Mutations in an antibody Fv directed at an Acidobacteriota cytochrome c domain-containing protein

The site on this cytochrome c domain-containing protein from Acidobacteriota posed a problem of mixed chemistry. Its helices and loops placed basic and acidic side chains among nonpolar groups and backbone atoms, so a binder had to cover hydrophobic surface while accommodating charges of both signs. All structures and binding outcomes here were computed predictions, unsupported by affinity measurements.

Target sequence: MSTALTRLAAALAPLALAGALAAQGPSLDFEFFKTRVQPILLLKRPGHARCYVCHSTGTTFRIERLSAGATSWNDEQSRRNFDSVKRLVVPGDPLASRLLTHPLTPEAGGDPFHSGGKHWDSQSNPEWQTLADWVRGKKAAAK

Starting Fv: VH: EVQLLESGGGLVQPGGSLRLSCAASGFTVRSSLMSWVRQAPGKGLEWVSAIKPNSDDTYYADSVKGRFTISRDNSKNTLYLQMNSLRAEDTAVYYCAKIHTTYFYFEFWGQGTLVTVSS VL: DIQMTQSPSSLSASVGDRVTITCRASQSISRRLNWYQQKPGKAPKLLIYAANRLQSGVPSRFSGSGSGTDFTLTISSLQPEDFATYYCQQNYIAPLTFGQGTKVEIK

The two are predicted to dock like this:
Amino acid sequence: MSTALTRLAAALAPLALAGALAAQGPSLDFEFFKTRVQPILLLKRPGHARCYVCHSTGTTFRIERLSAGATSWNDEQSRRNFDSVKRLVVPGDPLASRLLTHPLTPEAGGDPFHSGGKHWDSQSNPEWQTLADWVRGKKAAAK
Amino acid sequence: EVQLLESGGGLVQPGGSLRLSCAASGFTVRSSLMSWVRQAPGKGLEWVSAIKPNSDDTYYADSVKGRFTISRDNSKNTLYLQMNSLRAEDTAVYYCAKIHTTYFYFEFWGQGTLVTVSS
Amino acid sequence: DIQMTQSPSSLSASVGDRVTITCRASQSISRRLNWYQQKPGKAPKLLIYAANRLQSGVPSRFSGSGSGTDFTLTISSLQPEDFATYYCQQNYIAPLTFGQGTKVEIK
Repeated sequence: MSTALTRLAAALAPLALAGALAAQGPSLDFEFFKTRVQPILLLKRPGHARCYVCHSTGTTFRIERLSAGATSWNDEQSRRNFDSVKRLVVPGDPLASRLLTHPLTPEAGGDPFHSGGKHWDSQSNPEWQTLADWVRGKKAAAK
Repeated sequence: EVQLLESGGGLVQPGGSLRLSCAASGFTVRSSLMSWVRQAPGKGLEWVSAIKPNSDDTYYADSVKGRFTISRDNSKNTLYLQMNSLRAEDTAVYYCAKIHTTYFYFEFWGQGTLVTVSS
Repeated sequence: DIQMTQSPSSLSASVGDRVTITCRASQSISRRLNWYQQKPGKAPKLLIYAANRLQSGVPSRFSGSGSGTDFTLTISSLQPEDFATYYCQQNYIAPLTFGQGTKVEIK
């Protein structure tokens, strides 16, 4: 009797890997943000205000004003911008991130709730893809 | 399982105020695009308001702008609609809803709470 | 604001019939058109999003088509549980707007 247990004996193995690491997104890289993302926020596009113009004086999402005579943010300003912008991001998920859906036209997958201009009409746009790469956790190239 | 449970509806006189609550479970309100939609008795659906995830960005239909305020308390996982200066036209069943963050349809709905504004 | 006009406002049909409901937007909304089913005393339920994409768990007898301004919901073989009111809704730009509804009655 007892022995006739062709039991499926083997099922027990603990899944050592899983459990605790619930769906944690990648970390957002500061150097990539500083060197690749911030220039996009300052970029002038024909027929569009820069992201900087509307968001350096707003009350909801805000980025730093440039210092007098500067063409880019210093490191301390960039850290504050990083903290502000990452609030618009779901790490690892560009299409769940307001940074990426807010400025897209509805045809390209953008949200219907935008008081500012829709800057991009395609997800294939290089600037949009650079933002998406950052959200995906892409790191700056080694120096 | 996702659930949305509205409360706070009732009878109120014109010019009065009422606050609706929507207790959420199965997802986090802070990271969700949340909305209120209403339906007057025997009538169609009307979008009222939305609040974006991880921000204070709020949106309103013109019919309620300046009178209604959408908000949330992330520590209680609860969405609110503060309704002031109520009018007879505001009489409706009010639904709490979660909007899908990629496709922007109304993904989950509560069962609704009735607000009646009458003299 | 974008007006959504449904047709017909109501209809009666027999089990097994093919039912078609149309929805017209007052301006192009691309494929940003959703269809909901609502039964008496219940909240709406999503059937179709992005004009033609079937929501998980919705029977395959439901289908959607259209782009731009003209959209159609089709029930290929009407079932008794399909007695309900159907709403189209655009999510192209806020304010998000619904059609007036189409009441489907089973004969």

Binder residues are marked HC (heavy chain) or LC (light chain) and numbered sequentially along each chain; unmarked residues belong to the target. Initially, both chains surrounded F113, CDR-H2 reached R98, and the LC met P106 and E107. Each variant was made from, and compared with, the best design so far, called the working design.

1. HC P53Y/S55Y, in CDR-H2, was expected to help binding and became the working design. HC Y53 kept the proline's contacts with R98 and added hydrogen bonds to the backbone of A96 and R98. Whereas HC S55 had only grazed R98, HC Y55 lay against T60, F61, R87 and L88 and hydrogen-bonded to the S84 backbone. Rings bearing a polar tip plausibly suited this mixed surface, although the two contributions were not separated.

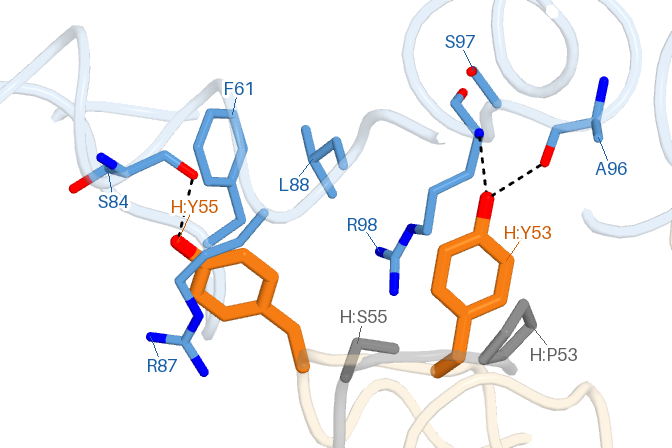
HC P53Y/S55Y is shown with target F61, S84, R87, L88 and A96 to R98, with old side chains gray, new ones orange and target residues blue. Throughout, dashed lines are the polar contacts of just the one model drawn; the description keeps to bonds found in a majority of the models.

2. LC S30L, in CDR-L1, was expected to hurt and was dropped. Both serine and leucine rested against E107, where a nonpolar group may have been a poorer neighbor for the carboxylate. Farther away, the salt bridge from HC D57 to R98 and the hydrogen bond from HC Y53 to A96 disappeared.

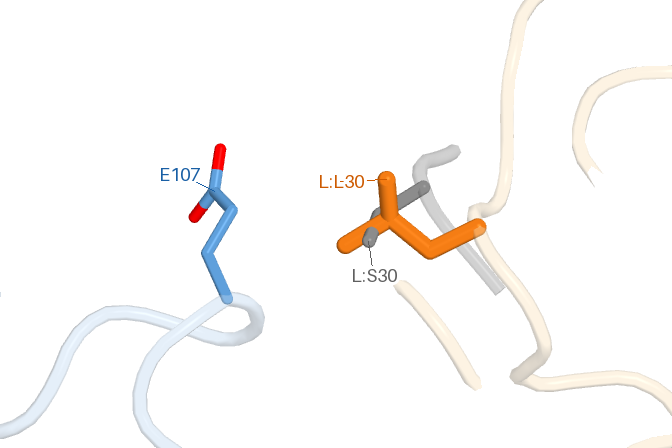
LC S30L is shown beside target E107.

3. For LC A94L, in CDR-L3, a large loss of binding was predicted, and the mutation was discarded. Alanine had touched F113 and formed a backbone-to-backbone hydrogen bond with P112. The leucine variant could not be placed reliably on the target, so poor accommodation of its branched side chain remained only a possible explanation.

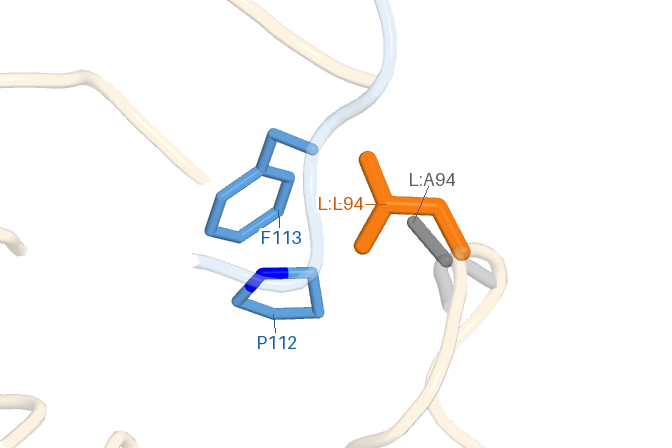
LC A94L is overlaid on the earlier design's pose, with target P112 and F113.

4. HC N54G, in CDR-H2, was expected to help greatly and was carried forward. Glycine gave up the asparagine's side-chain contacts with R87 but preserved the backbone hydrogen bond to it, while HC T101 gained contact with A96. Glycine's conformational freedom may have let the loop settle better between the flanking tyrosines.

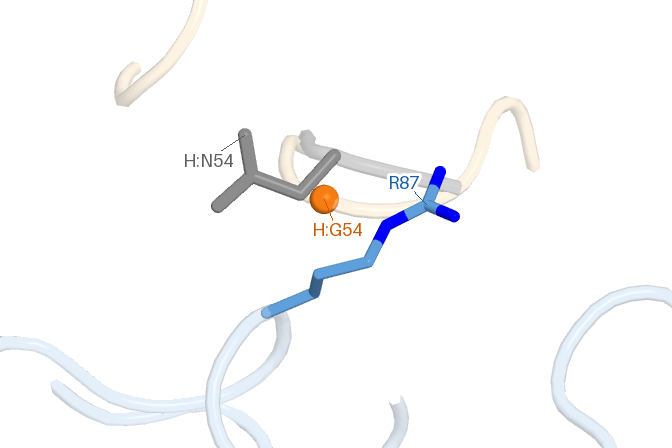
HC N54G is shown next to target R87.

5. The CDR-H3 pair HC T101Y/T102Y was expected to hurt, so both threonines stayed. HC Y101 touched L95 as well as A96. HC Y102 still contacted L95, but exchanged the threonine's hydrogen bond to that residue's backbone for one to Q123. The lost bond or the added bulk could have been responsible, and neither mutation was tested alone.

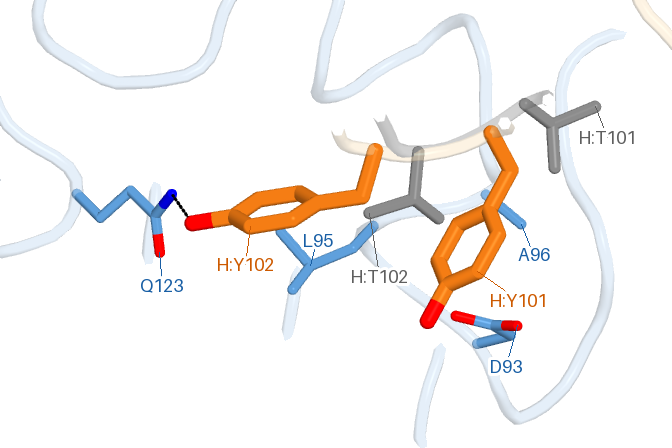
HC T101Y/T102Y is shown with target D93, L95, A96 and Q123.

6. HC Y53P/Y55S, which restored the original residues on either side of HC G54, was expected to hurt severely and was not kept. The proline only brushed A96, and the serine hydrogen-bonded to R98 without replacing the tyrosine's broad packing. HC G54 also lost its bond to R87, and HC T102 lost L95. The tyrosine pair thus appeared to support the surrounding interface too.

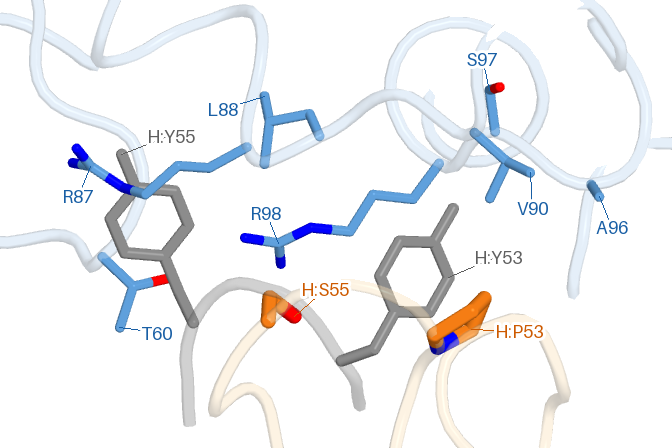
HC Y53P/Y55S is shown with target T60, R87, L88, V90 and A96 to R98.

7. LC R32V, in CDR-L1, was also expected to hurt substantially, and arginine was retained. Valine still contacted P106 but could not reproduce the arginine's hydrogen bonds to the backbone of P106 and G110, which probably called for a long side chain with donors. The salt bridge from HC K52 to D111 and the contacts of HC T102 with L95 were lost as well.

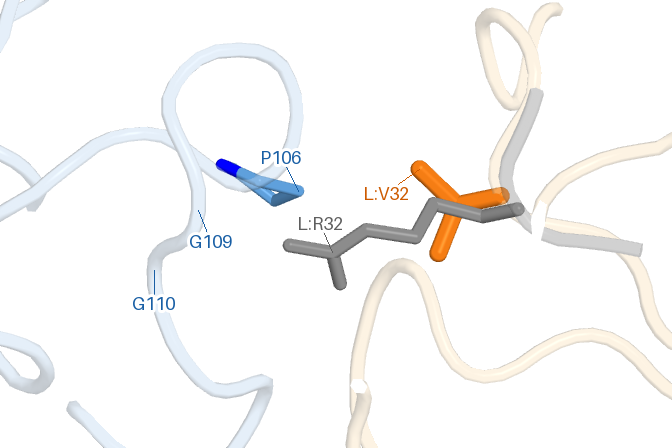
LC R32V is shown with target P106, G109 and G110.

8. Weaker binding was predicted for LC N91T, in CDR-L3, and it was set aside. Either residue made only marginal contact with P112, so direct interactions did not explain the result. HC F104 lost its contact with the target's T101, hinting at an indirect effect.

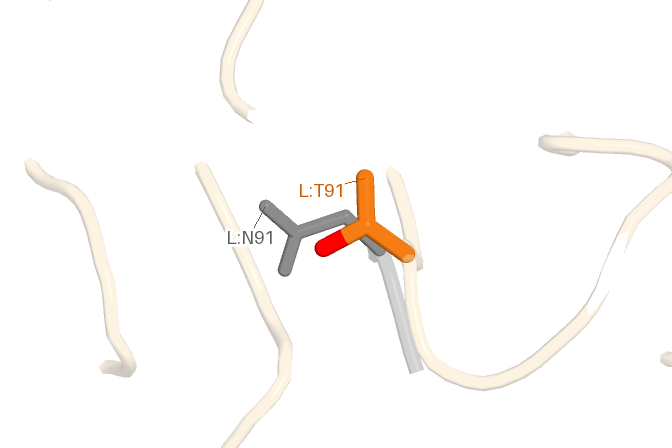
LC N91T is shown with no target residue near enough to be drawn.

9. HC D57R, in CDR-H2, was expected to hurt badly and was rejected. The aspartate had hydrogen-bonded to T60 and formed a salt bridge with R98, whereas the arginine variant yielded no dependable binding geometry. Replacing the partner of R98 with a larger group of like charge was a likely cause.

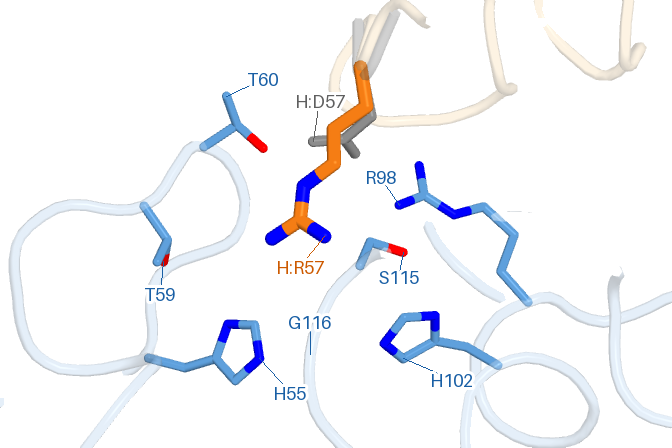
HC D57R is overlaid on the earlier design's pose, with target H55, T59, T60, R98, H102, S115 and G116.

10. HC K52T, also in CDR-H2, was expected to help and entered the working design. Lysine had formed a salt bridge with D111 and contacted F113, but it had also held a positive charge close to R98. Threonine surrendered the D111 and F113 contacts, stayed against R98 and hydrogen-bonded to it. Trading repulsion for a hydrogen bond apparently outweighed the lost salt bridge.

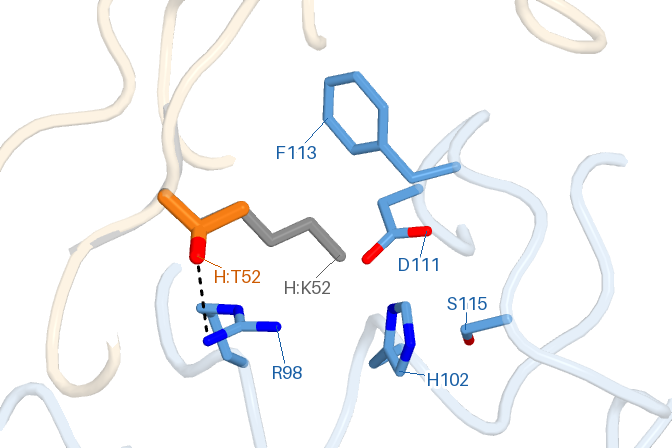
HC K52T is shown with target R98, H102, D111, F113 and S115.

11. LC R32S, in CDR-L1, was expected to hurt and was not adopted. Serine scarcely reached P106 and, like valine, made none of the arginine's hydrogen bonds to the P106 and G110 backbone, although HC I99 gained contact with F113. Polarity without reach seemed insufficient here.

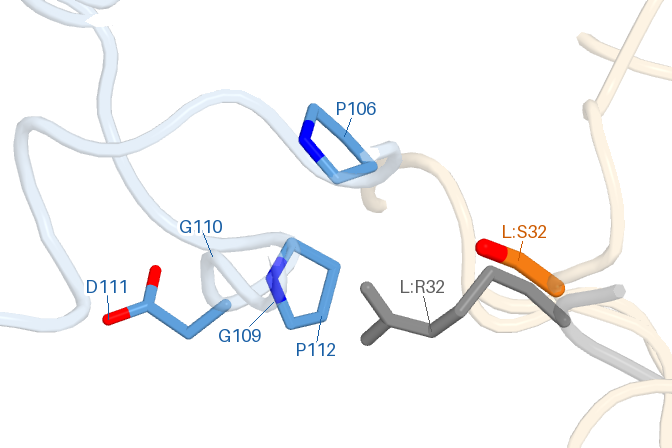
LC R32S is shown with target P106 and G109 to P112.

12. With HC Y59I, in CDR-H2, predicted binding declined, and the working design was unchanged. Isoleucine contacted F113 just as tyrosine had, so the contacts alone did not account for the difference. A flat aromatic ring may have matched the phenylalanine better than a branched aliphatic group.

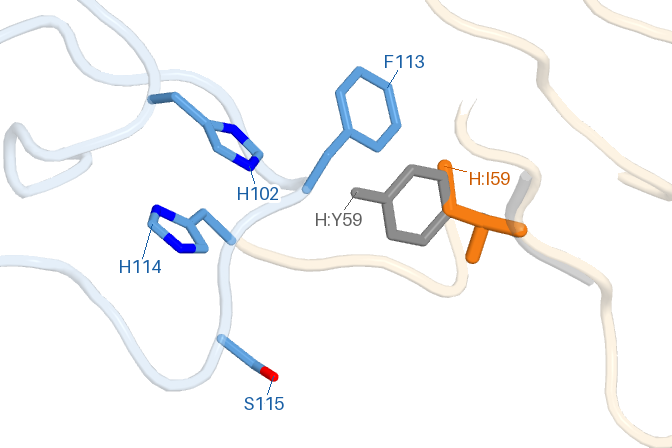
HC Y59I is shown with target H102, F113, H114 and S115.

13. LC I93S, in CDR-L3, was expected to make little difference, and isoleucine stayed. Its contact with H114 gave way to a glancing one between serine and P112, suggesting that packing against H114 contributed little.

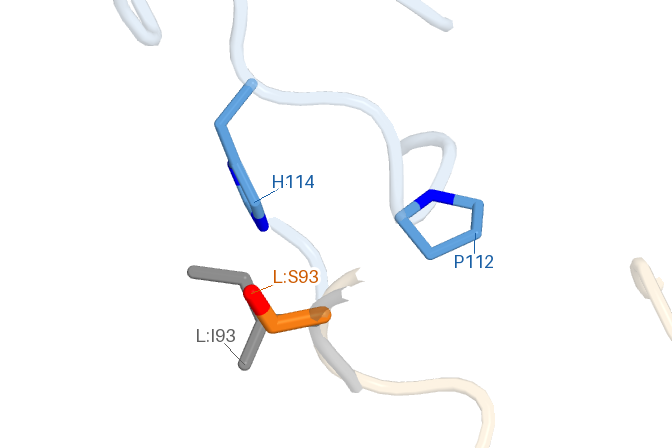
LC I93S is shown with target P112 and H114.

14. HC Y55S/LC A94R, spanning CDR-H2 and CDR-L3, was expected to hurt and was discarded. HC S55 still touched T60 and F61 and hydrogen-bonded to R98, but lost the tyrosine's contacts with S84, R87 and L88. LC R94 kept the alanine's interactions and added a hydrogen bond to the F113 backbone, so a long, flexible side chain could fit there in the model. Loss of the tyrosine was a plausible cause, but the two effects could not be separated.

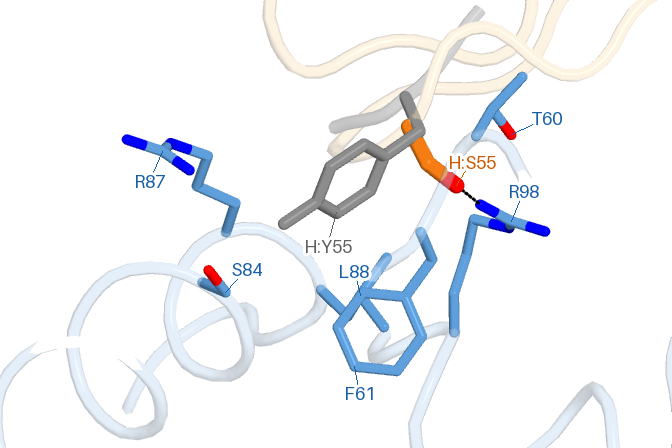
HC Y55S is shown with target T60, F61, S84, R87, L88 and R98.

15. HC Y59S, in CDR-H2, was expected to hurt, and tyrosine was again retained. Serine made only slight contact with F113, against which the ring had packed. Together with the isoleucine variant, this suggested that neither a hydroxyl nor nonpolar bulk alone could replace tyrosine.

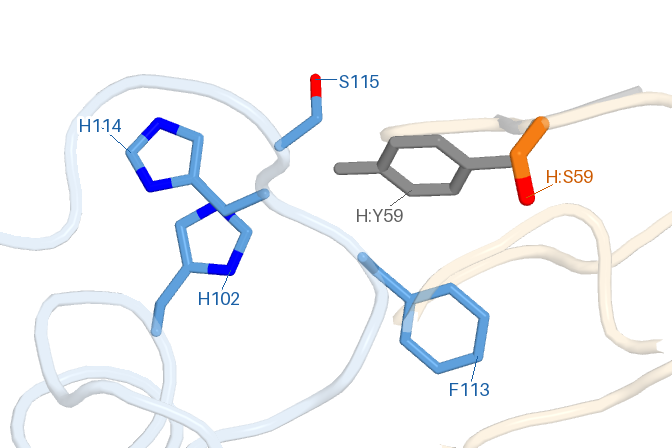
HC Y59S is shown with target H102, F113, H114 and S115.

The best design overall was variant 10, which carried HC K52T/P53Y/N54G/S55Y and the original LC. Its interface was modelled with confidence, and it was predicted to bind far better than the starting Fv.

Final Fv: VH: EVQLLESGGGLVQPGGSLRLSCAASGFTVRSSLMSWVRQAPGKGLEWVSAITYGYDDTYYADSVKGRFTISRDNSKNTLYLQMNSLRAEDTAVYYCAKIHTTYFYFEFWGQGTLVTVSS VL: DIQMTQSPSSLSASVGDRVTITCRASQSISRRLNWYQQKPGKAPKLLIYAANRLQSGVPSRFSGSGSGTDFTLTISSLQPEDFATYYCQQNYIAPLTFGQGTKVEIK

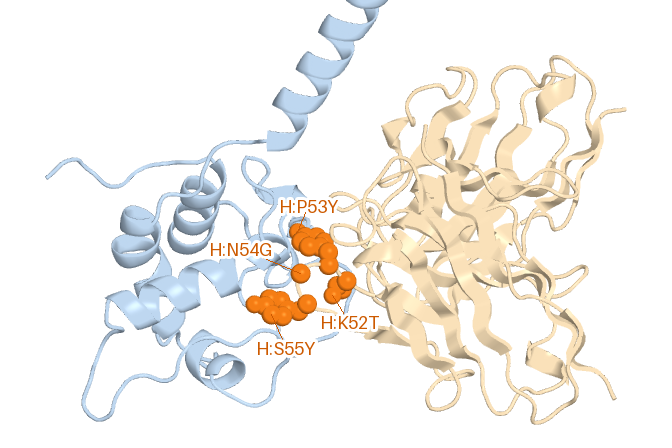
The whole final complex is shown with the target pale blue, the binder pale orange and side chains that differ from the start as orange spheres.

For this target, the predictions favored a CDR-H2 organized around R98, with a small neutral hydrogen-bonding residue at HC 52 and an acidic partner at HC 57. They favored tyrosines at HC 53 and 55, judged as a pair, to cover F61, R87, L88 and R98 while bonding to the target backbone, with glycine between them. On the target's P106 to F113 stretch, they favored an aromatic ring at HC 59 against F113, a long hydrogen-bond donor at LC 32, and alanine over leucine at LC 94. HC F104 and LC Y92 also contacted this stretch but were never varied, and LC 93 tolerated serine.

The predictions argued against positive charge near R98, short side chains at LC 32, leucine at LC 30, threonine at LC 91, and replacing both CDR-H3 threonines with tyrosine.